# Substitutions in a minibinder against a Streptomyces serine/threonine protein kinase

A glutamine stood out among the aromatic and aliphatic residues of the target site, reaching from a strand to form a hydrogen bond with the binder's backbone. The target was a serine/threonine protein kinase from Streptomyces, and the binder was a 65-residue design with two helices. All structures were computed, and each effect came from comparing predicted interfaces rather than from measurement.

Target sequence: MPRRSPFRSLLALCTAAALSAGGSLPAAAAAPPASAAARAAPAAPTPSADWVRTEDAPSRISAELPGRAKPQETSVPVEEGEAVAARTYRVDLPGGGAGFTVHDVPGWRSTLREFLDGFLDSYNALADEPLNGRDVKETTVEGRQVLDARLVSEVPGPDGVAGFIRLVADGDHLVQIVTFGPAAEANPLGQTQARIVASLRFPATPPPAPD

Starting binder: MKKKEKRRKLFEKYLFGLAGSFWLLAYVARRKNGDDDDDFDEEEFFKELLEKLEDIIEEELEKEE

Modelled complex:
Amino acid sequence: MPRRSPFRSLLALCTAAALSAGGSLPAAAAAPPASAAARAAPAAPTPSADWVRTEDAPSRISAELPGRAKPQETSVPVEEGEAVAARTYRVDLPGGGAGFTVHDVPGWRSTLREFLDGFLDSYNALADEPLNGRDVKETTVEGRQVLDARLVSEVPGPDGVAGFIRLVADGDHLVQIVTFGPAAEANPLGQTQARIVASLRFPATPPPAPD
Amino acid sequence: MKKKEKRRKLFEKYLFGLAGSFWLLAYVARRKNGDDDDDFDEEEFFKELLEKLEDIIEEELEKEE
Repeated sequence: MPRRSPFRSLLALCTAAALSAGGSLPAAAAAPPASAAARAAPAAPTPSADWVRTEDAPSRISAELPGRAKPQETSVPVEEGEAVAARTYRVDLPGGGAGFTVHDVPGWRSTLREFLDGFLDSYNALADEPLNGRDVKETTVEGRQVLDARLVSEVPGPDGVAGFIRLVADGDHLVQIVTFGPAAEANPLGQTQARIVASLRFPATPPPAPD
Repeated sequence: MKKKEKRRKLFEKYLFGLAGSFWLLAYVARRKNGDDDDDFDEEEFFKELLEKLEDIIEEELEKEE
């Protein structure tokens, strides 16, 4: 049995996934809960109409979301015994959700299109109903490669899912913004996605330069 | 050598893809079970999905021979 199996990270992932249990120590709350707003996560905040900026502390990347985010961290095996984090900040919407993920991707050489393909291939390998990417558009904004796509379920009606994804390459980080929900709500979902995207902020650093 | 690079690329594709899509997968799974509360174990679900993807990756590697 080779020691090169990435599934040693499976065990580490189970430990890291304890953060997503919403128990006592989410990663975002690892800093003292007395950070200005974190403890104020009031039991009954104003609904999704109140937008709140959420920052991923390790990367300093941030965006406004339509509510207080629920953090979730997963680990992805990348090499022998090594794993990198993916940190998701998500808000529930009626019948769906909105949020962003910061993936640690040191030394990543794949295109954003290849990441989208992996996103869809993983989803479609595991879900009962296929999800397709439509209207894929790639661009460059301020030196960062960007990909946008619509996410479309082939199942119509209330079981159908519609969504939007933006991928942004930022050096050793890949930012993923996803908003999804019932297909009938595609217009307001698109408006939510556009607002999150417009609020995306990167720390003031030199432009990310791969080697 | 060429096979090792392909294995690494397949792992990166599927595993980063899972990290990206897990939220949707968990939401859909929760909705189908009628559970929208704390009884859904996302940690165990993620572990199960990783195992399924690992099997898929190995199958793809065997087919490419």

Each mutant was made from, and compared with, the best binder so far, termed the baseline.

## The target's sheet and flanking helix

The first mutant combined Gly17 to Ser, Trp23 to Phe and Lys32 to Arg in the binder's first helix. Gly17 had grazed target Gly118, Phe119 and Ser122, Trp23 had covered target Thr88, Arg90, Gly97, Ala98, Gly99 and Phe180, and Lys32 had paired with target Asp128. Predicted binding weakened relative to the baseline. Ser17 hydrogen-bonded to the target backbone and Arg32 kept the salt bridge, but Phe23 covered less surface, and binder Tyr14 and Leu18 lost their backbone hydrogen bonds to target Ser122. Either loss could have contributed.

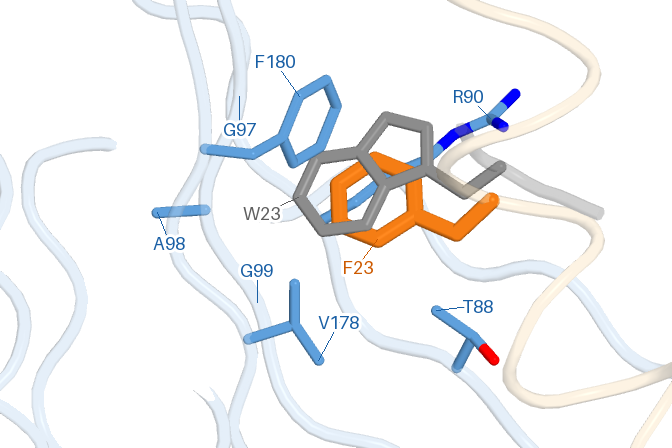
Trp23 to Phe, with the old side chain in gray, the new one in orange, and target residues including Thr88, Arg90 and Phe180 in blue. Throughout, dashed lines are the polar contacts of just the one model drawn; a bond that most other predictions lack is treated as absent in the text.

Trp23 to Leu replaced the same broad ring with an aliphatic side chain. Once it was made, the modelled interaction remained about as in the baseline. Leu23 kept only target Arg90 and Phe180, suggesting that the ring's wider coverage was dispensable. The substitution was not retained.

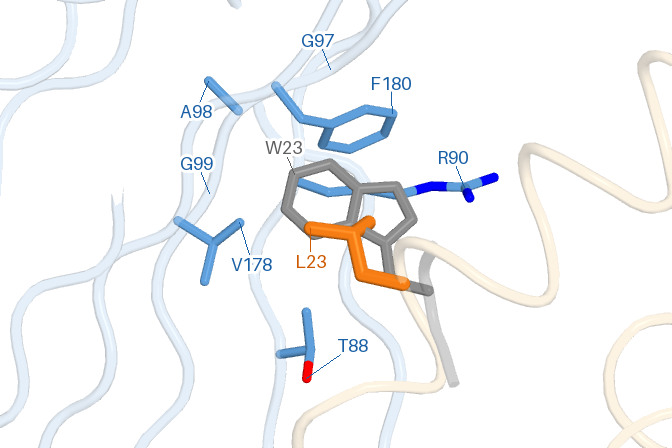
Trp23 to Leu beside target Thr88, Arg90 and Phe180.

Binder Ser21, which rested against target Phe119, was modified through Ser21 to Met, and predicted affinity fell sharply. Methionine reached target Phe119 and Tyr123, while binder Tyr14 lost its packing, and Leu18 its backbone hydrogen bond, with target Ser122. The longer side chain may have wedged the helices apart.

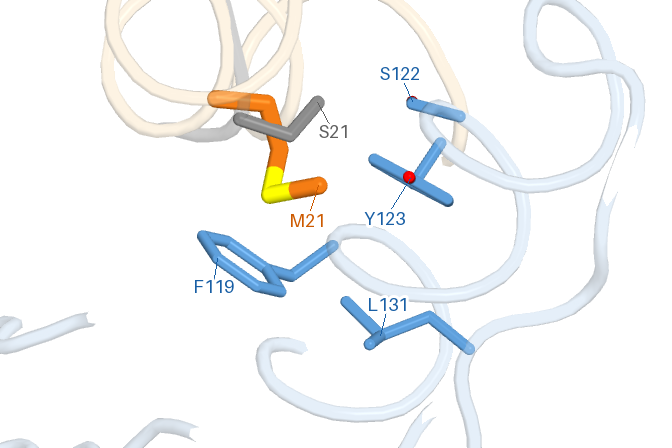
Ser21 to Met among target Phe119, Ser122, Tyr123 and Leu131.

Leu49 to Asn altered a residue of the binder's second helix that lay against target Leu126. Computed binding improved relative to the baseline. Asn49 touched the same leucine, so the contacts did not explain the gain. This mutant became the baseline.

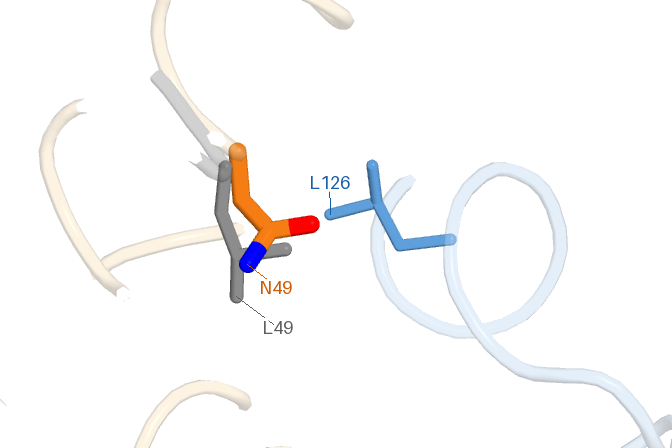
Leu49 to Asn next to target Leu126.

Trp23 to Pro removed the ring that now spanned target Arg90, Gly97, Ala98, Gly99 and Phe180. Once proline was introduced, the predicted interaction was severely undermined. The binder adopted a different pose, with Pro23 against target Phe115, Gly118 and Phe119. Proline lacks a backbone amide hydrogen and can bend a helix, which may have disfavored the original placement in this sequence context.

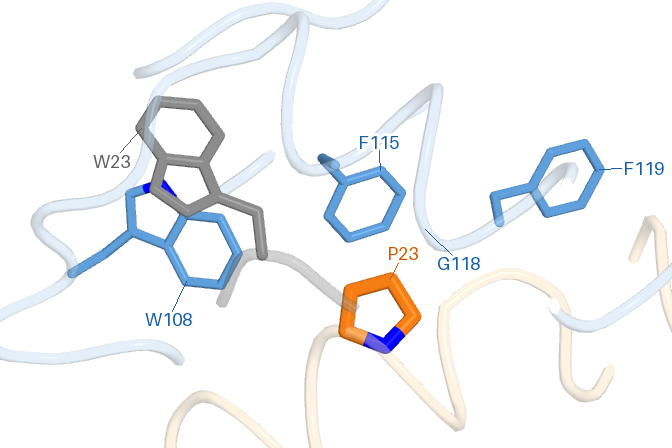
Trp23 to Pro near target Trp108, Phe115, Gly118 and Phe119, with the old binder laid onto the new pose.

## The rim loops and central contacts

Binder Glu12, only in glancing contact with target Ser110, was changed through Glu12 to Met, and expected affinity fell. Met12 settled against target Trp108, while target Val78 exchanged contact with binder Phe16 for Phe11. The new nonpolar contact may not have compensated for this rearrangement or for the lost charge.

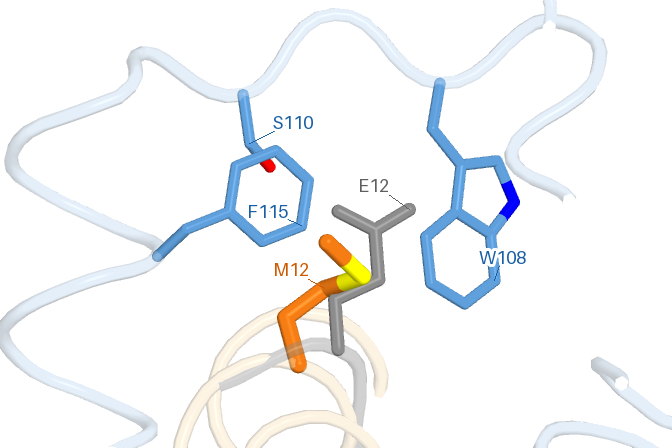
Glu12 to Met beside target Trp108, Ser110 and Phe115.

Ser21 to Ala, Tyr27 to Trp and Glu64 to Ala were introduced together. Ser21 had contacted target Phe119 and Tyr123, and Tyr27 had lain against target Gly95, Gly96 and Phe180, hydrogen-bonding to the Gly95 backbone. Glu64, in the second helix, had no lasting target partner. Predicted binding was essentially unchanged, and the baseline was kept. Ala21 retained target Phe119, and Trp27 preserved the packing without the hydrogen bond, suggesting that neither original hydroxyl was essential.

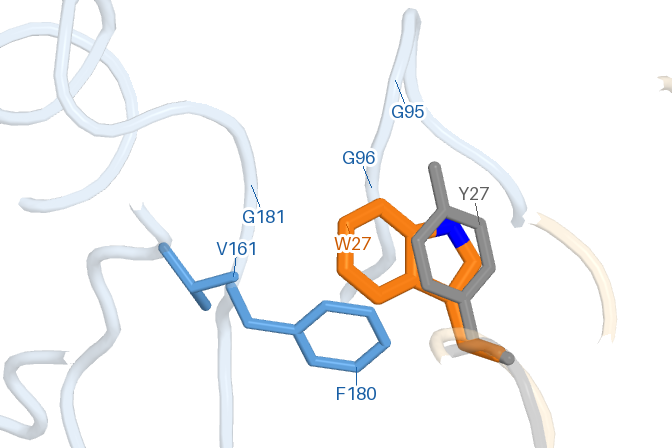
Tyr27 to Trp near target Gly95, Gly96, Val161 and Phe180.

Another mutant joined Gly17 to Ser and Ser21 to Ile, both facing target Phe119, with Trp23 to Phe over target Arg90 and Phe180. Once these were made, the modelled interaction was undermined. Ser17 hydrogen-bonded to target Gly118 and Ser122, Ile21 met target Phe119, Ser122 and Tyr123, and Phe23 kept most of the tryptophan's partners. Binder Leu18 again lost its backbone bond to target Ser122, possibly because of added bulk between the helices.

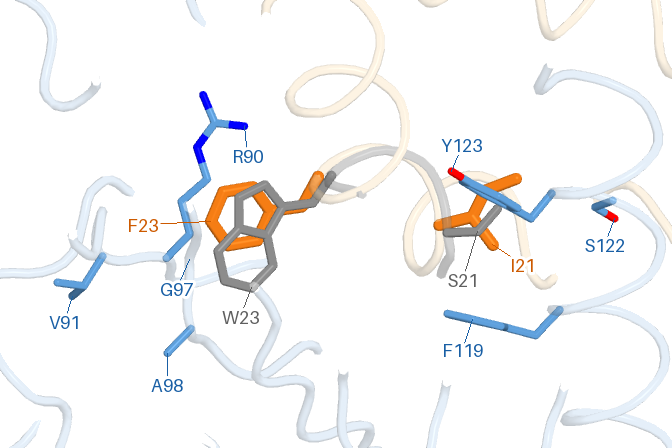
Trp23 to Phe and Ser21 to Ile near target Arg90, Phe119, Ser122 and Tyr123, with the old binder laid onto the new pose.

Tyr14 to Phe, Leu15 to Ala and Gly17 to Ser came next. Tyr14 had engaged target Asp121 and Ser122, Leu15 had touched target Pro77, and Gly17 had skimmed the target helix. Through these substitutions, predicted affinity fell steeply. Phe14 kept target Asp121 but lost Ser122, Ala15 met target Val76, and Ser17 lay against target Gly118. Binder Ser21 and Leu53 also lost contacts along that helix, suggesting a looser fit that could not be assigned to one substitution.

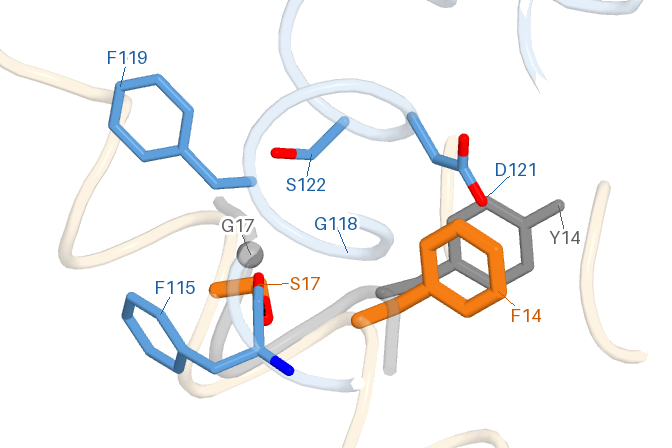
Gly17 to Ser and Tyr14 to Phe beside target Gly118, Phe119, Asp121 and Ser122.

## The acidic residues at the edge

Lys13 to Gln, Ala19 to His and Leu50 to Phe involved both binder helices. Lys13 had formed a salt bridge with target Asp121, Ala19 had brushed target Thr74, Val76, Ala86 and His103, and Leu50 had rested on target Pro77. Computed binding weakened greatly relative to the baseline. Gln13 turned toward target Ser110 and Glu114, His19 hydrogen-bonded to target Thr74, and Phe50 no longer packed against target Pro77. Loss of the charge pair was one plausible cause, although it was not isolated.

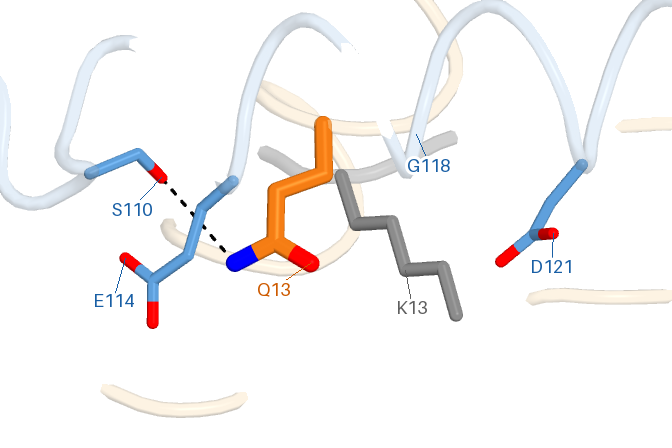
Lys13 to Gln with target Ser110, Glu114, Gly118 and Asp121.

Arg8 to Lys, Tyr14 to Arg and Phe22 to Leu were combined along the first helix. Arg8 had paired with target Glu79, Tyr14 had contacted target Asp121 and Ser122, and Phe22 had touched target Gln72. Once these were made, the predicted interaction was strongly undermined. The pose shifted, Lys8 touched target Val78 and Glu79 without a salt bridge, and Leu22 had no stable contact. Binder Lys13 also parted from target Asp121, so weaker charge pairing may have contributed.

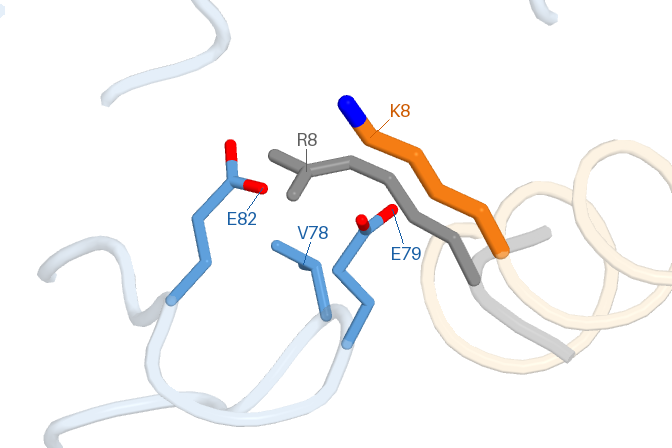
Arg8 to Lys near target Val78, Glu79 and Glu82, with the old binder laid onto the new pose.

Binder Arg8, though paired with target Glu79, also sat near the positive charge of target Arg109. It was modified alone through Arg8 to Tyr, and modelled affinity fell. Tyr8 scarcely reached target Val78. Any relief from repulsion was apparently outweighed by the lost salt bridge and packing.

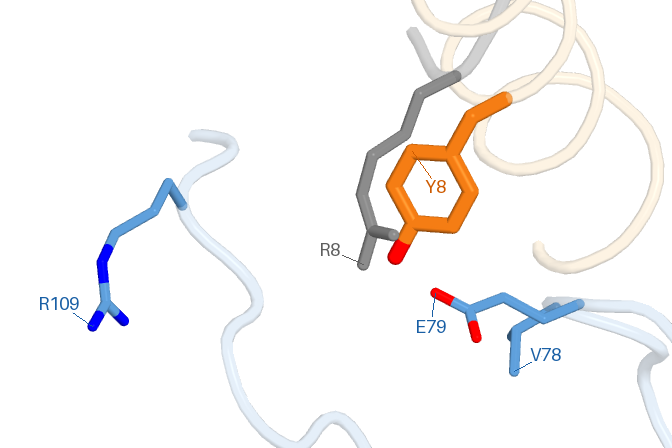
Arg8 to Tyr beside target Val78, Glu79 and Arg109.

## The inner face of the binder's first helix

Gly17 to Thr placed a branched side chain where the binder had lightly touched target Gly118, Phe119 and Ser122. Predicted binding weakened markedly relative to the baseline. Thr17 packed against target Phe119 and hydrogen-bonded to its backbone, but the binder shifted and its Leu18 lost the bond to target Ser122. Glycine probably allowed a close approach that threonine obstructed.

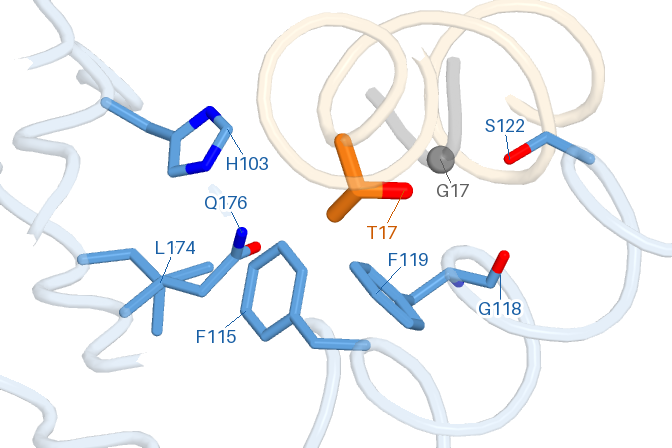
Gly17 to Thr among target Phe115, Gly118, Phe119, Ser122 and Gln176.

Gly17 to Val put a similarly shaped, nonpolar group against the same target residues. Once it was made, the computed interaction was undermined, though less than with threonine. Val17 reached target Phe115, Phe119, Leu167 and Gln176 in a shifted pose that broke the bonds to target Asp121 from binder Lys13 and to target Ser122 from binder Leu18. Hydrophobic burial may have partly offset the cost of displacement.

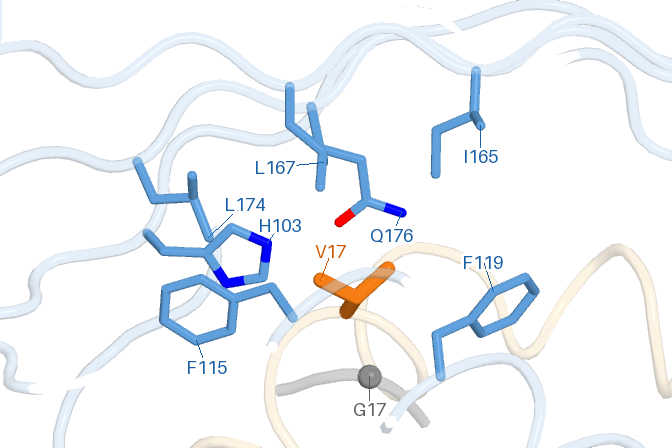
Gly17 to Val near target Phe115, Phe119, Leu167 and Gln176, with the old binder laid onto the new pose.

Farther along the helix, binder Val28 made marginal contact with target Tyr123. It was lengthened through Val28 to Leu, and expected affinity fell. Leu28 packed against that tyrosine and binder Phe11 gained target Val78, leaving the decline unexplained by the contacts.

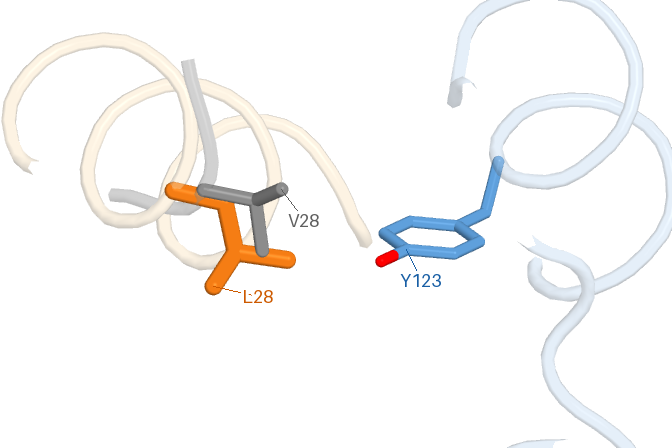
Val28 to Leu next to target Tyr123.

Phe16 to Ile, Leu18 to Glu and Leu24 to Phe formed another mutant. Phe16 had nestled among target Val78, Val84, Val105 and Phe115, the Leu18 backbone had bonded to target Ser122, and Leu24 had contacted target Tyr123 and Phe180. Modelled binding weakened greatly relative to the baseline. In a shifted pose, Ile16 packed only against target His103, Glu18 lost the hydrogen bond, and Phe24 reached target Phe119, Leu131, Leu151, Val161 and Phe180. Vacating the valine-rich patch may have cost more than the added ring supplied.

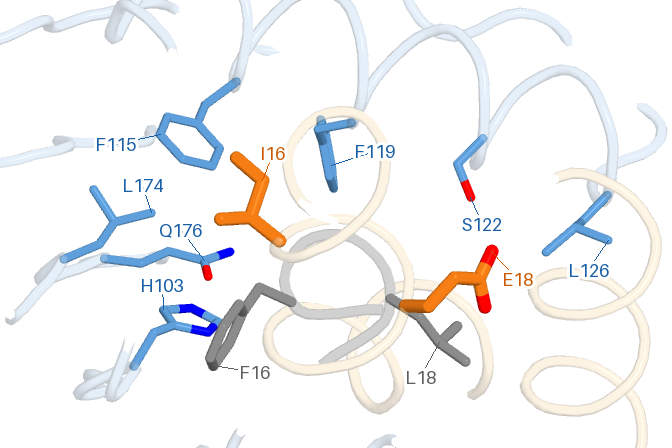
Phe16 to Ile and Leu18 to Glu near target His103, Phe115, Ser122 and Leu126, with the old binder laid onto the new pose.

## The sheet and adjoining glycine loop

Ala19 to Ile, Trp23 to Pro and Tyr27 to Trp altered successive turns of the first helix. Ala19 had only brushed the target strands around Thr74 and His103, Trp23 had covered the patch at target Arg90 and Phe180, and Tyr27 had lain on target Gly95, Gly96 and Phe180. Once these were made, the predicted interaction was strengthened, and the mutant became the baseline.

The pose shifted, with Ile19 against target Thr74 and His103, Pro23 retaining target Arg90 and Phe180, and Trp27 extending to target Val161, Gly181 and Pro182. Binder Arg8 exchanged target Glu79 for Glu82. Pro23 alone had been highly unfavorable and Trp27 had appeared in a neutral mutant, so the larger flanking residues may have anchored a placement that accommodated proline. Ile19 was never tested alone, and no single substitution could be credited.

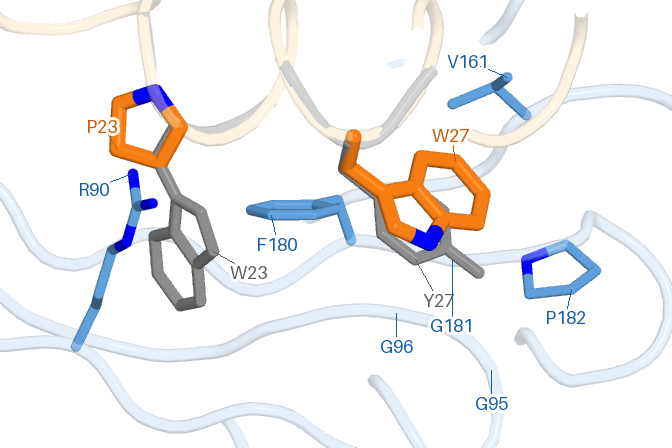
Tyr27 to Trp and Trp23 to Pro near target Arg90, Gly95, Val161, Phe180 and Pro182, with the old binder laid onto the new pose.

## The whole interface

The best design carried Ala19 to Ile, Trp23 to Pro, Tyr27 to Trp and Leu49 to Asn. It was predicted to bind better than the starting design, and its interface was modelled with confidence.

Final binder: MKKKEKRRKLFEKYLFGLIGSFPLLAWVARRKNGDDDDDFDEEEFFKENLEKLEDIIEEELEKEE

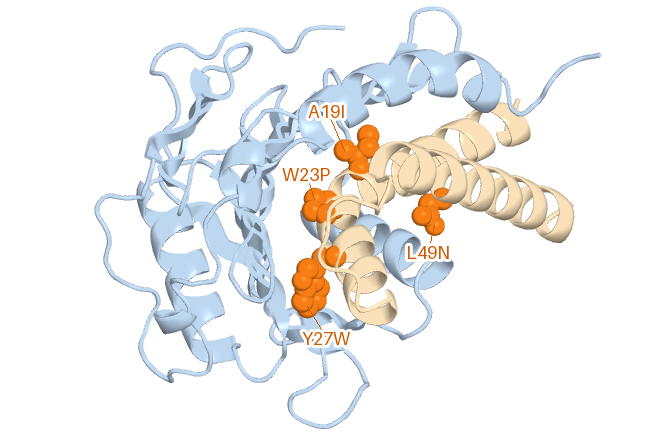
The final complex, with the target in pale blue, the binder in pale orange, and side chains that differ from the start as orange spheres.

The predictions favored a binder helix with small residues facing target Phe119: glycine at position 17 and serine, or possibly alanine, at 21. In the best design, binder Gly20 made the backbone hydrogen bond to target Gln176, while binder Phe16, Leu24 and Leu25 supplied hydrophobic packing. Toward the target sheet and glycine loop, binder Ile19, Pro23 and Trp27 were favored as a set.

Around this core, the favored design kept backbone bonds from binder Tyr14 and Leu18 to target Ser122. It paired the positive charges of binder Arg8, Lys13 and Lys32 with target Glu82, Asp121 and Asp128, respectively, and carried asparagine rather than leucine at binder position 49. The predictions argued against enlarging binder positions 17, 21 or 28, placing tyrosine at 8 or methionine at 12, and introducing Pro23 on its own. Replacements of binder Lys13, Tyr14 and Phe16 also fared poorly, although each was tested only alongside other substitutions.